# Designing a minibinder against a Natrialbaceae ester cyclase

The site on this ester cyclase from Natrialbaceae posed a problem of mixed chemistry. Its β-strands carried methionines and small residues alongside polar and charged side chains, with acidic residues in the adjoining loop and helix. A binder had to cover nonpolar surface while leaving the neighboring charges either paired or exposed to water.

The target sequence, possibly one domain of a larger protein, was: MSEATTQDAERLLERYDELWSGDHSKLDVVAESISFYSPLDEVHGRDALEEFLHEQESAFPDGTVETDAALVGDEMIMHEFTWTGTHEAAFDGVEPTGRTVEVAGMATLTVNDGRIVEDRTYFDSEALLAQLGATE

The starting sequence of the 93-residue helical minibinder was: SKDKIKEILDKAIELLERAIKENPDSEKLKDLLKGLKDLRDDDPDSPKTIKDIIKYLAKVIGTVIAIFSKDPGSKEERIIILAGLALLIRKAQ

Backbone model:
């Protein structure tokens, strides 16, 4: 991976983190064909992803993502992140709790033509639900 | 495909042992290691699915990130461990 190509990937990742922190002006970092997978959700298409982001932002208006470390490969970025947010509206069937939660996770991002075409996100969904007080 | 699942779990165990070497006092990492070994050695009559294994590996990823955020150790080793775990999840799917 050339140094210029690594810098392009780091810039793409920075814009992607901004998108997930509520800046929809960065929506063009994903392809129209984007597929997003997480332990709780599966979303296909740029329009569907933006709708999903609006719903998540309604539930966690202060939601922010920070990348803690990244590994850049051929047409792939792997990054570990910390997401934080305060639960203010229903999301994934959980009524608002008013609690601030922190999710440590990682994602593998497949990149094509300078845009993200696939995001596979991994985190401990049981730990998230426990922080929200939703687990039995 | 039980040989493939066992191979995935063997490699996940190896990666988690590397994480424990970087943070040897973590009871959470040791508990996760025990859980991986239990999954690998599970009775054939157990109702464990690929989905259960993927969910457990995602839990390992999140826990490693959380622990290393508080006691960072080597960033390079952390990324190698996490990238390896993520690739194993993809292989399981």
């Amino acid at each position: 991976m050339s140094e210029a190509t690594t810098q392009d990937a780091e810039r793409l990742l920075e814009r992607y983190d901004e998108l997930w922190s509520g800046d929809h002006s960065k929506l063009d970092v994903v392809a129209e064909s984007i597929s997003f997978y997480s332990p709780l959700d599966e979303v296909h298409g740029r329009d569907a992803l933006e709708e999903f982001l609006h719903e998540q932002e309604s539930a966690f208006p202060d939601g922010t993502v920070e990348t803690d470390a990244a590994l850049v490969g051929d047409e792939m970025i792997m990054h570990e992140f910390t997401w934080t947010g305060t639960h203010e509206a229903a999301f994934d069937g959980v009524e608002p709790t008013g609690r601030t939660v922190e999710v440590a996770g990682m994602a593998t991002l497949t990149v094509n033509d300078g845009r993200i075409v696939e995001d596979r996100t991994y985190f401990d969904s049981e730990a998230l639900l426990a922080q929200l007080g939703a687990t039995e | 495909s039980k040989d493939k699942i066992k191979e995935i779990l063997d490699k996940a165990i190896e990666l988690l042992e590397r994480a424990i070497k970087e943070n040897p006092d973590s009871e959470k990492l040791k508990d996760l290691l025990k859980g991986l070994k239990d999954l690998r050695d599970d009775d054939p009559d157990s109702p464990k699915t690929i989905k259960d294994i993927i969910k457990y590996l995602a839990k390992v990823i999140g826990t490693v990130i959380a622990i290393f955020s508080k006691d960072p150790g080597s960033k390079e080793e952390r990324i190698i461990i996490l990238a390896g775990l993520a690739l194993l999840i993809r292989k399981a799917q």

All structures and binding effects described here were computed, not measured. Each design was made from, and compared with, the working design, meaning the best one up to that point. The starting binder had no reliably predicted position on the target.

## Helix 3 near the target's loop

The Thr63Val design was predicted to outperform the starting binder by a large margin. The binder now docked, although its new Val63, in helix 3, only grazed target Asp124. So light a contact did not explain the gain. Valine resembles threonine in shape but has a methyl in place of the hydroxyl, which may have helped the helix pack. This became the working design.

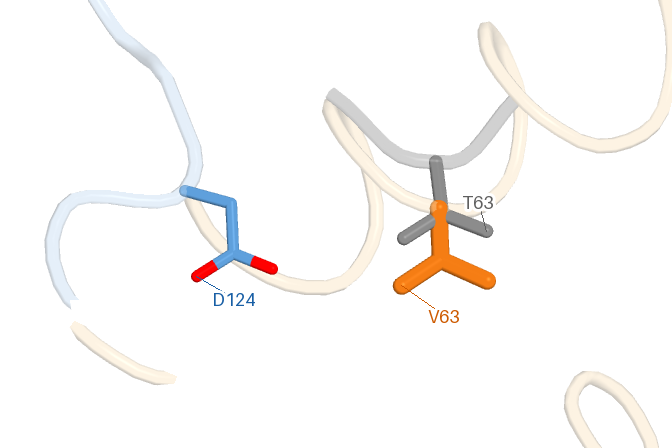
Thr63Val beside target Asp124, with the old side chain in gray, the new one in orange and target residues in blue. Here and below, any dashes link polar atoms that lie close in one sampled model; only those that persist from model to model count as bonds in the text.

## Helix 4 across the strands

The Leu82Ile variant engaged the target far less strongly in the model than the working design did. Both side chains, in helix 4, packed against target Glu80 and Met106. Elsewhere, binder Arg78 gained packing on Glu80, but Lys55 lost its salt bridge to target Glu126 and Ile61 left target Gly105. Isoleucine branches close to the backbone, which may have disturbed how the helices sat. The replacement was dropped.

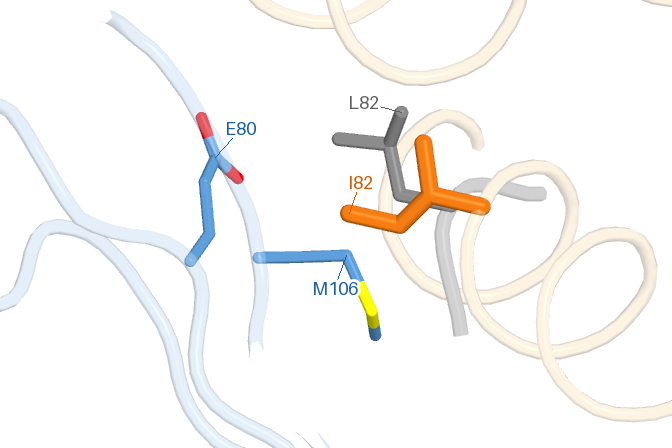
Leu82Ile with target Glu80 and Met106.

In the model, Leu87Ile+Arg90Ala appeared to leave the binder much worse at binding, with no dependable docking, and was discarded. Further along helix 4, Leu87 had rested on target Met78. Binder Arg90 had packed on target Met76 and Arg120, hydrogen-bonded to Thr108 and Thr110, and formed a salt bridge with Glu118. Alanine could supply none of those polar interactions, a plausible cost even though it removed a positive charge near Arg120. The effect of Leu87Ile could not be separated out.

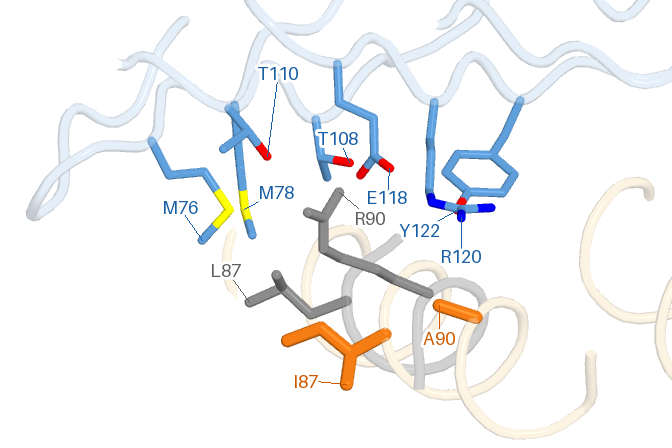
Leu87Ile+Arg90Ala with target residues including Met76, Met78, Glu118 and Arg120.

## Loops and margins of the interface

Taken together, Asn23His+Ser74Asp appeared roughly neutral for predicted binding. Both positions lay in binder loops and made no stable target contact before or after. The binder nevertheless shifted: its Lys28 paired with target Asp124, while Lys55 left Glu126 and Lys59 left Asp124. These peripheral lysine contacts seemed able to trade places at little cost. The working design was retained.

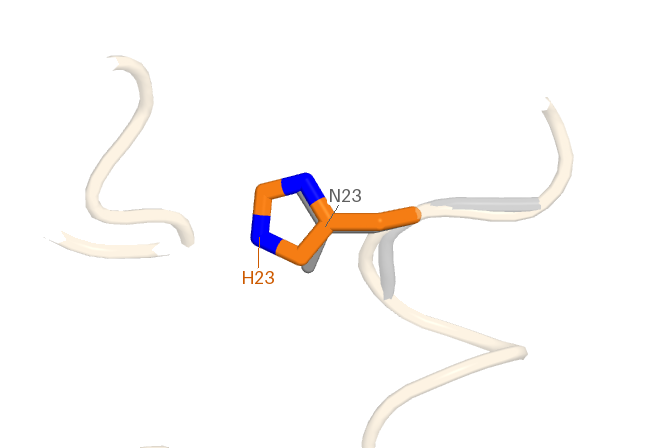
Asn23His, with the old binder overlaid on the new pose and no target residue close enough to draw.

Ala58Phe+Lys75Leu was predicted to be far worse and was not kept. Binder Ala58, in helix 3, had packed on target Tyr122, and Lys75, in helix 4, had brushed Asp68 and Ala69. The variant had no reliable placement. A phenyl ring may have been too large for the space a methyl had filled, but the loss of the lysine could also have contributed.

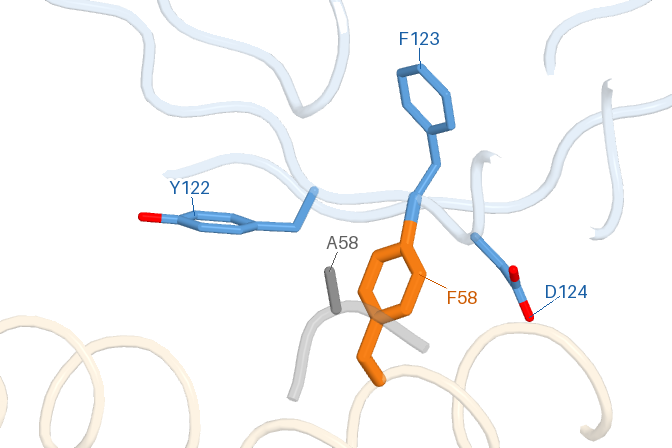
Ala58Phe with target Tyr122, Phe123 and Asp124.

Predicted binding after Lys75Glu was reduced. The binder's light contact with target Asp68 and Ala69 disappeared, and Glu75 found no steady partner. The reversal put a negative charge near an aspartate, so a positive side chain probably suited this margin better. Lys75 stayed.

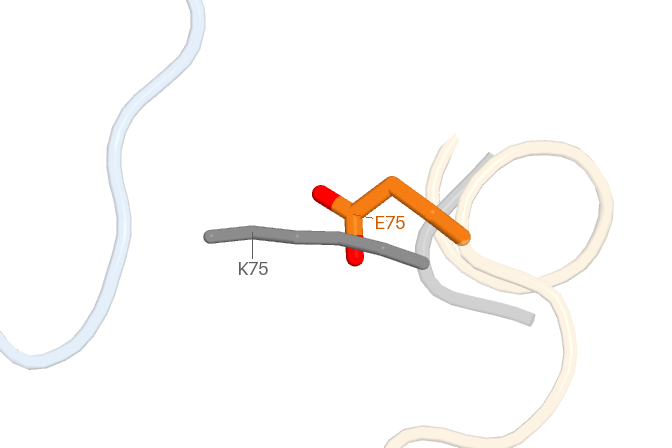
Lys75Glu, with the old binder overlaid on the new pose and no target residue within drawing range.

The Ile61Ser+Gln93Ile design fell far below the working design in the prediction, lost its defined docking and was set aside. Binder Ile61, in helix 3, had covered target Gly105, Met106 and Tyr122, while the terminal Gln93 had hydrogen-bonded to Arg120 and Tyr122. The pair put a small polar group on a nonpolar patch and a hydrocarbon at a polar one. Either mismatch could have been responsible.

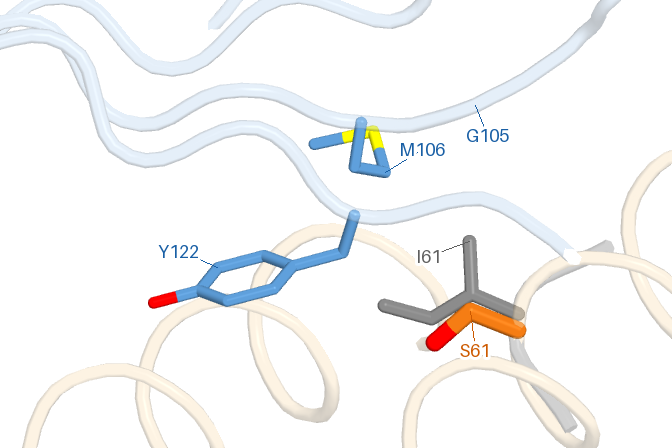
Ile61Ser, overlaid on the earlier design's pose, with target Gly105, Met106 and Tyr122.

## Binder positions 65 and 79 over the strands

The Ile65Phe+Ile79Leu variant was expected to engage the target less strongly than the working design. In helix 3, Phe65 kept the isoleucine's packing on target Glu80, Ala104 and Gly105 and also reached Met106. In helix 4, Ile79 had packed on target Ala69, Leu71 and Met106, whereas Leu79 only skimmed Leu71 and Met78. The binder shifted, gaining contacts with target Glu118 and Arg120 but losing its link to Glu126. The bulky ring may have forced that movement. The pair was not adopted.

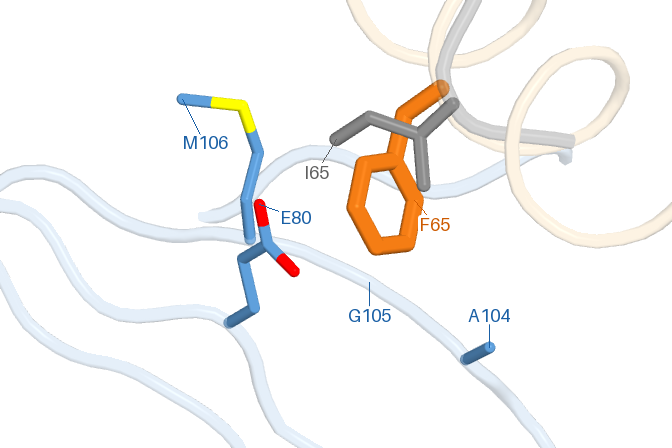
Ile65Phe, with the old binder overlaid on the new pose, near target Glu80, Ala104, Gly105 and Met106.

In the model, Ile65Val+Ile79Leu appeared to make the binder better at binding. Val65 still packed on target Glu80, Ala104 and Gly105, and Leu79 now lay against Ala69, Met78 and Glu80. Binder Lys75 and Arg78 gained packing on target Ala69 and Glu80, respectively, although Ile61, Leu87 and Arg90 gave up some of theirs. Only position 65 distinguished this design from the preceding one, so valine was favored over phenylalanine there, perhaps because it let the helices settle closer. Both replacements entered the working design.

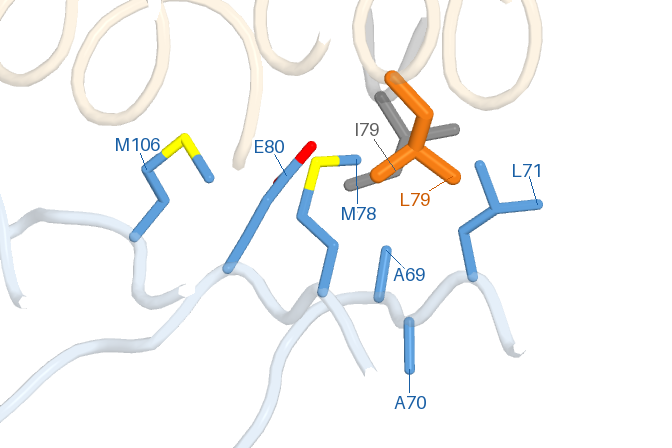
Ile79Leu with target residues including Ala69, Leu71, Met78 and Glu80.

As a pair, Val65Ile+Leu79Tyr appeared to disfavor predicted binding strongly, and both were discarded. Ile65 traded target Glu80 for Met106, and Tyr79 kept Ala69 but lost Met78 and Glu80. Binder Lys55, Lys59 and Lys75 also lost contacts. The tyrosine may have fitted poorly where leucine had nestled, though the larger residue at position 65 could have shared the cost.

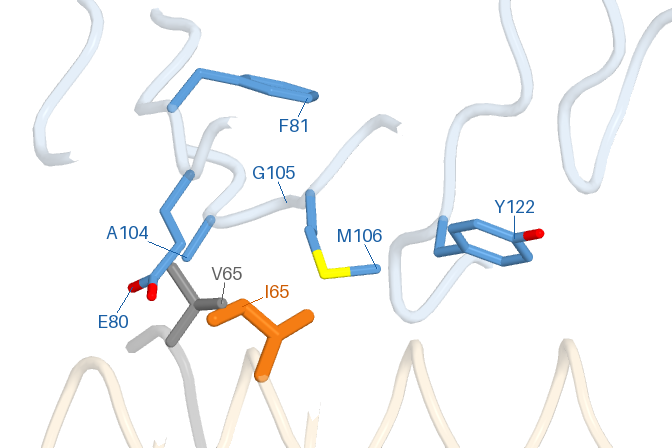
Val65Ile with target residues including Glu80, Ala104, Gly105 and Met106.

Ile61Phe+Leu79Ala was computed to be much worse, with no settled position on the target. Binder Ile61 had packed on target Met106 and Tyr122, and Leu79 on Ala69, Met78 and Glu80. Crowding at the first site and a gap at the second were both plausible, and the design could not distinguish them. Neither replacement was kept.

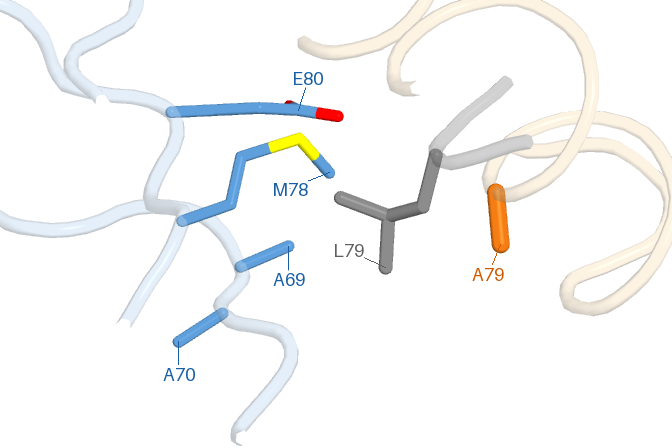
Leu79Ala, overlaid on the earlier design's pose, with target Ala69, Ala70, Met78 and Glu80.

## Around target Met106 and Glu80

Modelled binding after Ala86Arg was weaker. In helix 4, Ala86 had packed on target Met106. The arginine instead packed against and hydrogen-bonded to Thr108 and Tyr122, bringing its charge close to target Arg120. Binder Lys28 paired with Asp124, but the Lys55 salt bridge and some packing by Lys59 and Val65 were lost. Repulsion and added bulk probably outweighed the hydrogen bonds, and Ala86 was retained.

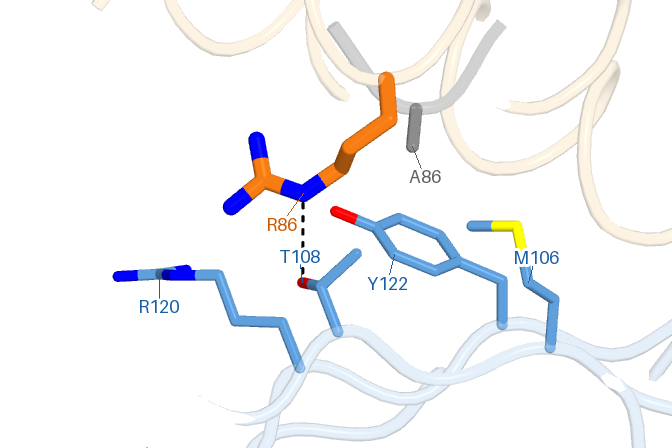
Ala86Arg with target Met106, Thr108, Arg120 and Tyr122.

The Val65Ile+Arg78His design was predicted to underperform the working design by a wide margin and no longer docked reliably. Binder Val65 had covered target Glu80, Ala104 and Gly105, while Arg78, in helix 4, had packed on Glu80 and formed a salt bridge with it. Earlier designs had docked with Ile65, so the shorter, mostly uncharged histidine was the likelier cause, though it was not tested alone. The pair was dropped.

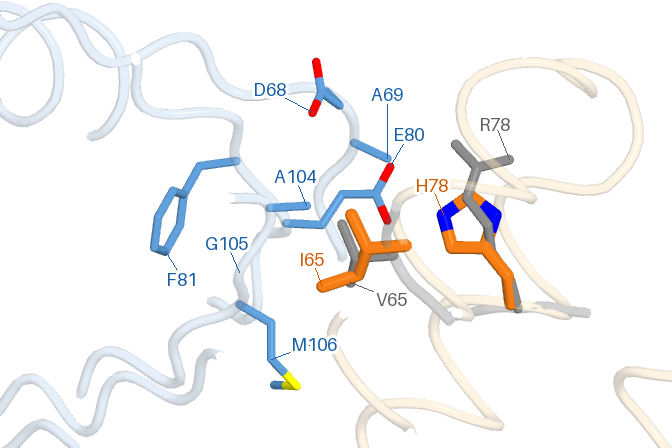
Val65Ile+Arg78His with target residues including Glu80, Ala104 and Gly105.

The Ile61Leu+Leu82Tyr variant engaged the target more strongly in the model than the working design did. Leu61 preserved the packing on target Met106 and Tyr122. Binder Leu82 had by then packed only on Glu80, whereas Tyr82 also lay against Met78 and hydrogen-bonded to Glu80. A ring tipped with a hydroxyl plausibly suited this junction of nonpolar and acidic surface, although Leu61 may have contributed too. Binder Lys59 took over from Lys55 in pairing with target Glu126, Lys28 paired with Asp124, and Val65 left Glu80. Both replacements were carried forward.

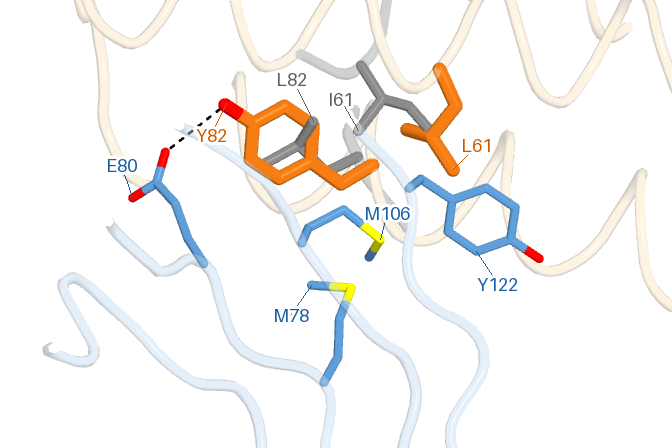
Ile61Leu+Leu82Tyr with target Met78, Glu80, Met106 and Tyr122.

## Helix 4 and the loop leading into it

In the model, Gly73Ile+Arg90Ala appeared to leave the binder far poorer at binding and was not adopted. Loop position 73 had no steady target contact with either side chain. Ala90 lost the arginine's packing on target Met76 and its salt bridge to Glu118, the binder shifted, and Leu79 left target Ala69. This again suggested a role for Arg90, but replacing a flexible glycine could also have strained the loop.

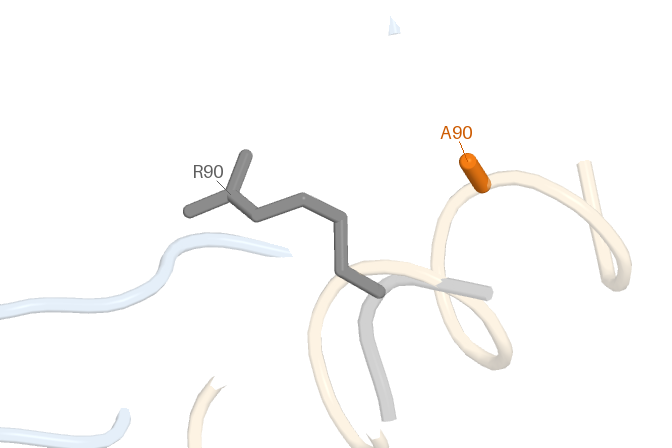
Arg90Ala, with the old binder overlaid on the new pose and no target residue near enough to show.

On its own, Leu79Glu appeared to disfavor predicted binding heavily, leaving no credible docking. Binder Leu79 had been packing on target Ala69, Leu71 and Met78. Burying a carboxylate against these nonpolar residues, near target Glu80, would probably have been costly. Leucine was retained.

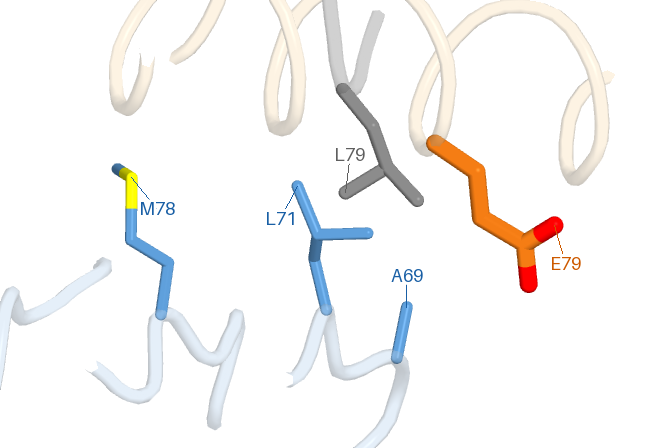
Leu79Glu with target Ala69, Leu71 and Met78.

Arg78Ile+Ala83Ile was predicted to be far worse, with its position on the target undefined, and was discarded. Isoleucine could not reproduce the salt bridge from binder Arg78 to target Glu80, and it added bulk where Ala83 had fitted against target Met78. Either effect might have unseated helix 4.

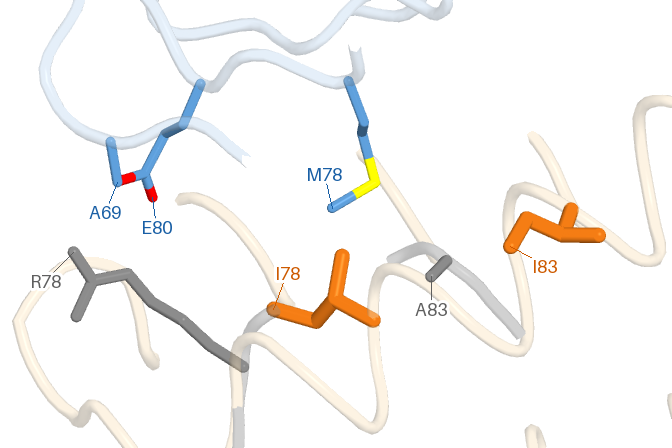
Arg78Ile+Ala83Ile, overlaid on the earlier design's pose, with target Ala69, Met78 and Glu80.

## The resulting interface

The best design overall carried Ile61Leu+Thr63Val+Ile65Val+Ile79Leu+Leu82Tyr. It was predicted to bind far better than the starting binder, through a confidently modelled interface.

Its sequence was: SKDKIKEILDKAIELLERAIKENPDSEKLKDLLKGLKDLRDDDPDSPKTIKDIIKYLAKVLGVVVAIFSKDPGSKEERLIIYAGLALLIRKAQ

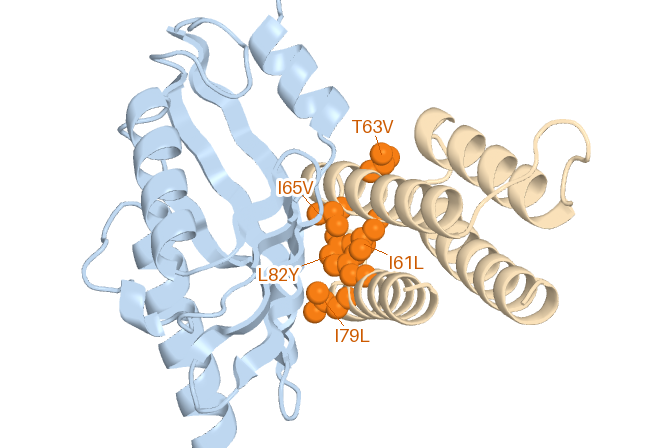
The whole final complex, with the target in pale blue, the binder in pale orange and side chains that differ from the start as orange spheres.

The predictions favored a nonpolar center built from binder helices 3 and 4. Medium aliphatic side chains suited binder position 61, on target Met106 and Tyr122, and position 79, on Ala69, Leu71 and Met78. The compact Val65 covered target Ala104, Gly105 and Met106, Ile89 packed on Tyr122, and valine was strongly preferred to threonine at position 63. The best design kept alanine at binder positions 58, 83 and 86.

Around that center, the predictions favored partners for the target's acidic residues: binder Arg78 and Tyr82 for Glu80, Arg90 for Glu118, and lysines for Asp124 and Glu126. They argued against glutamate at binder positions 75 and 79, isoleucine at 82, arginine at 86 and phenylalanine at 65. Designs that removed Arg78 or Arg90, or enlarged Ala58 or Ala83, also fared poorly in the model, although each carried a second replacement that may have shared the cost.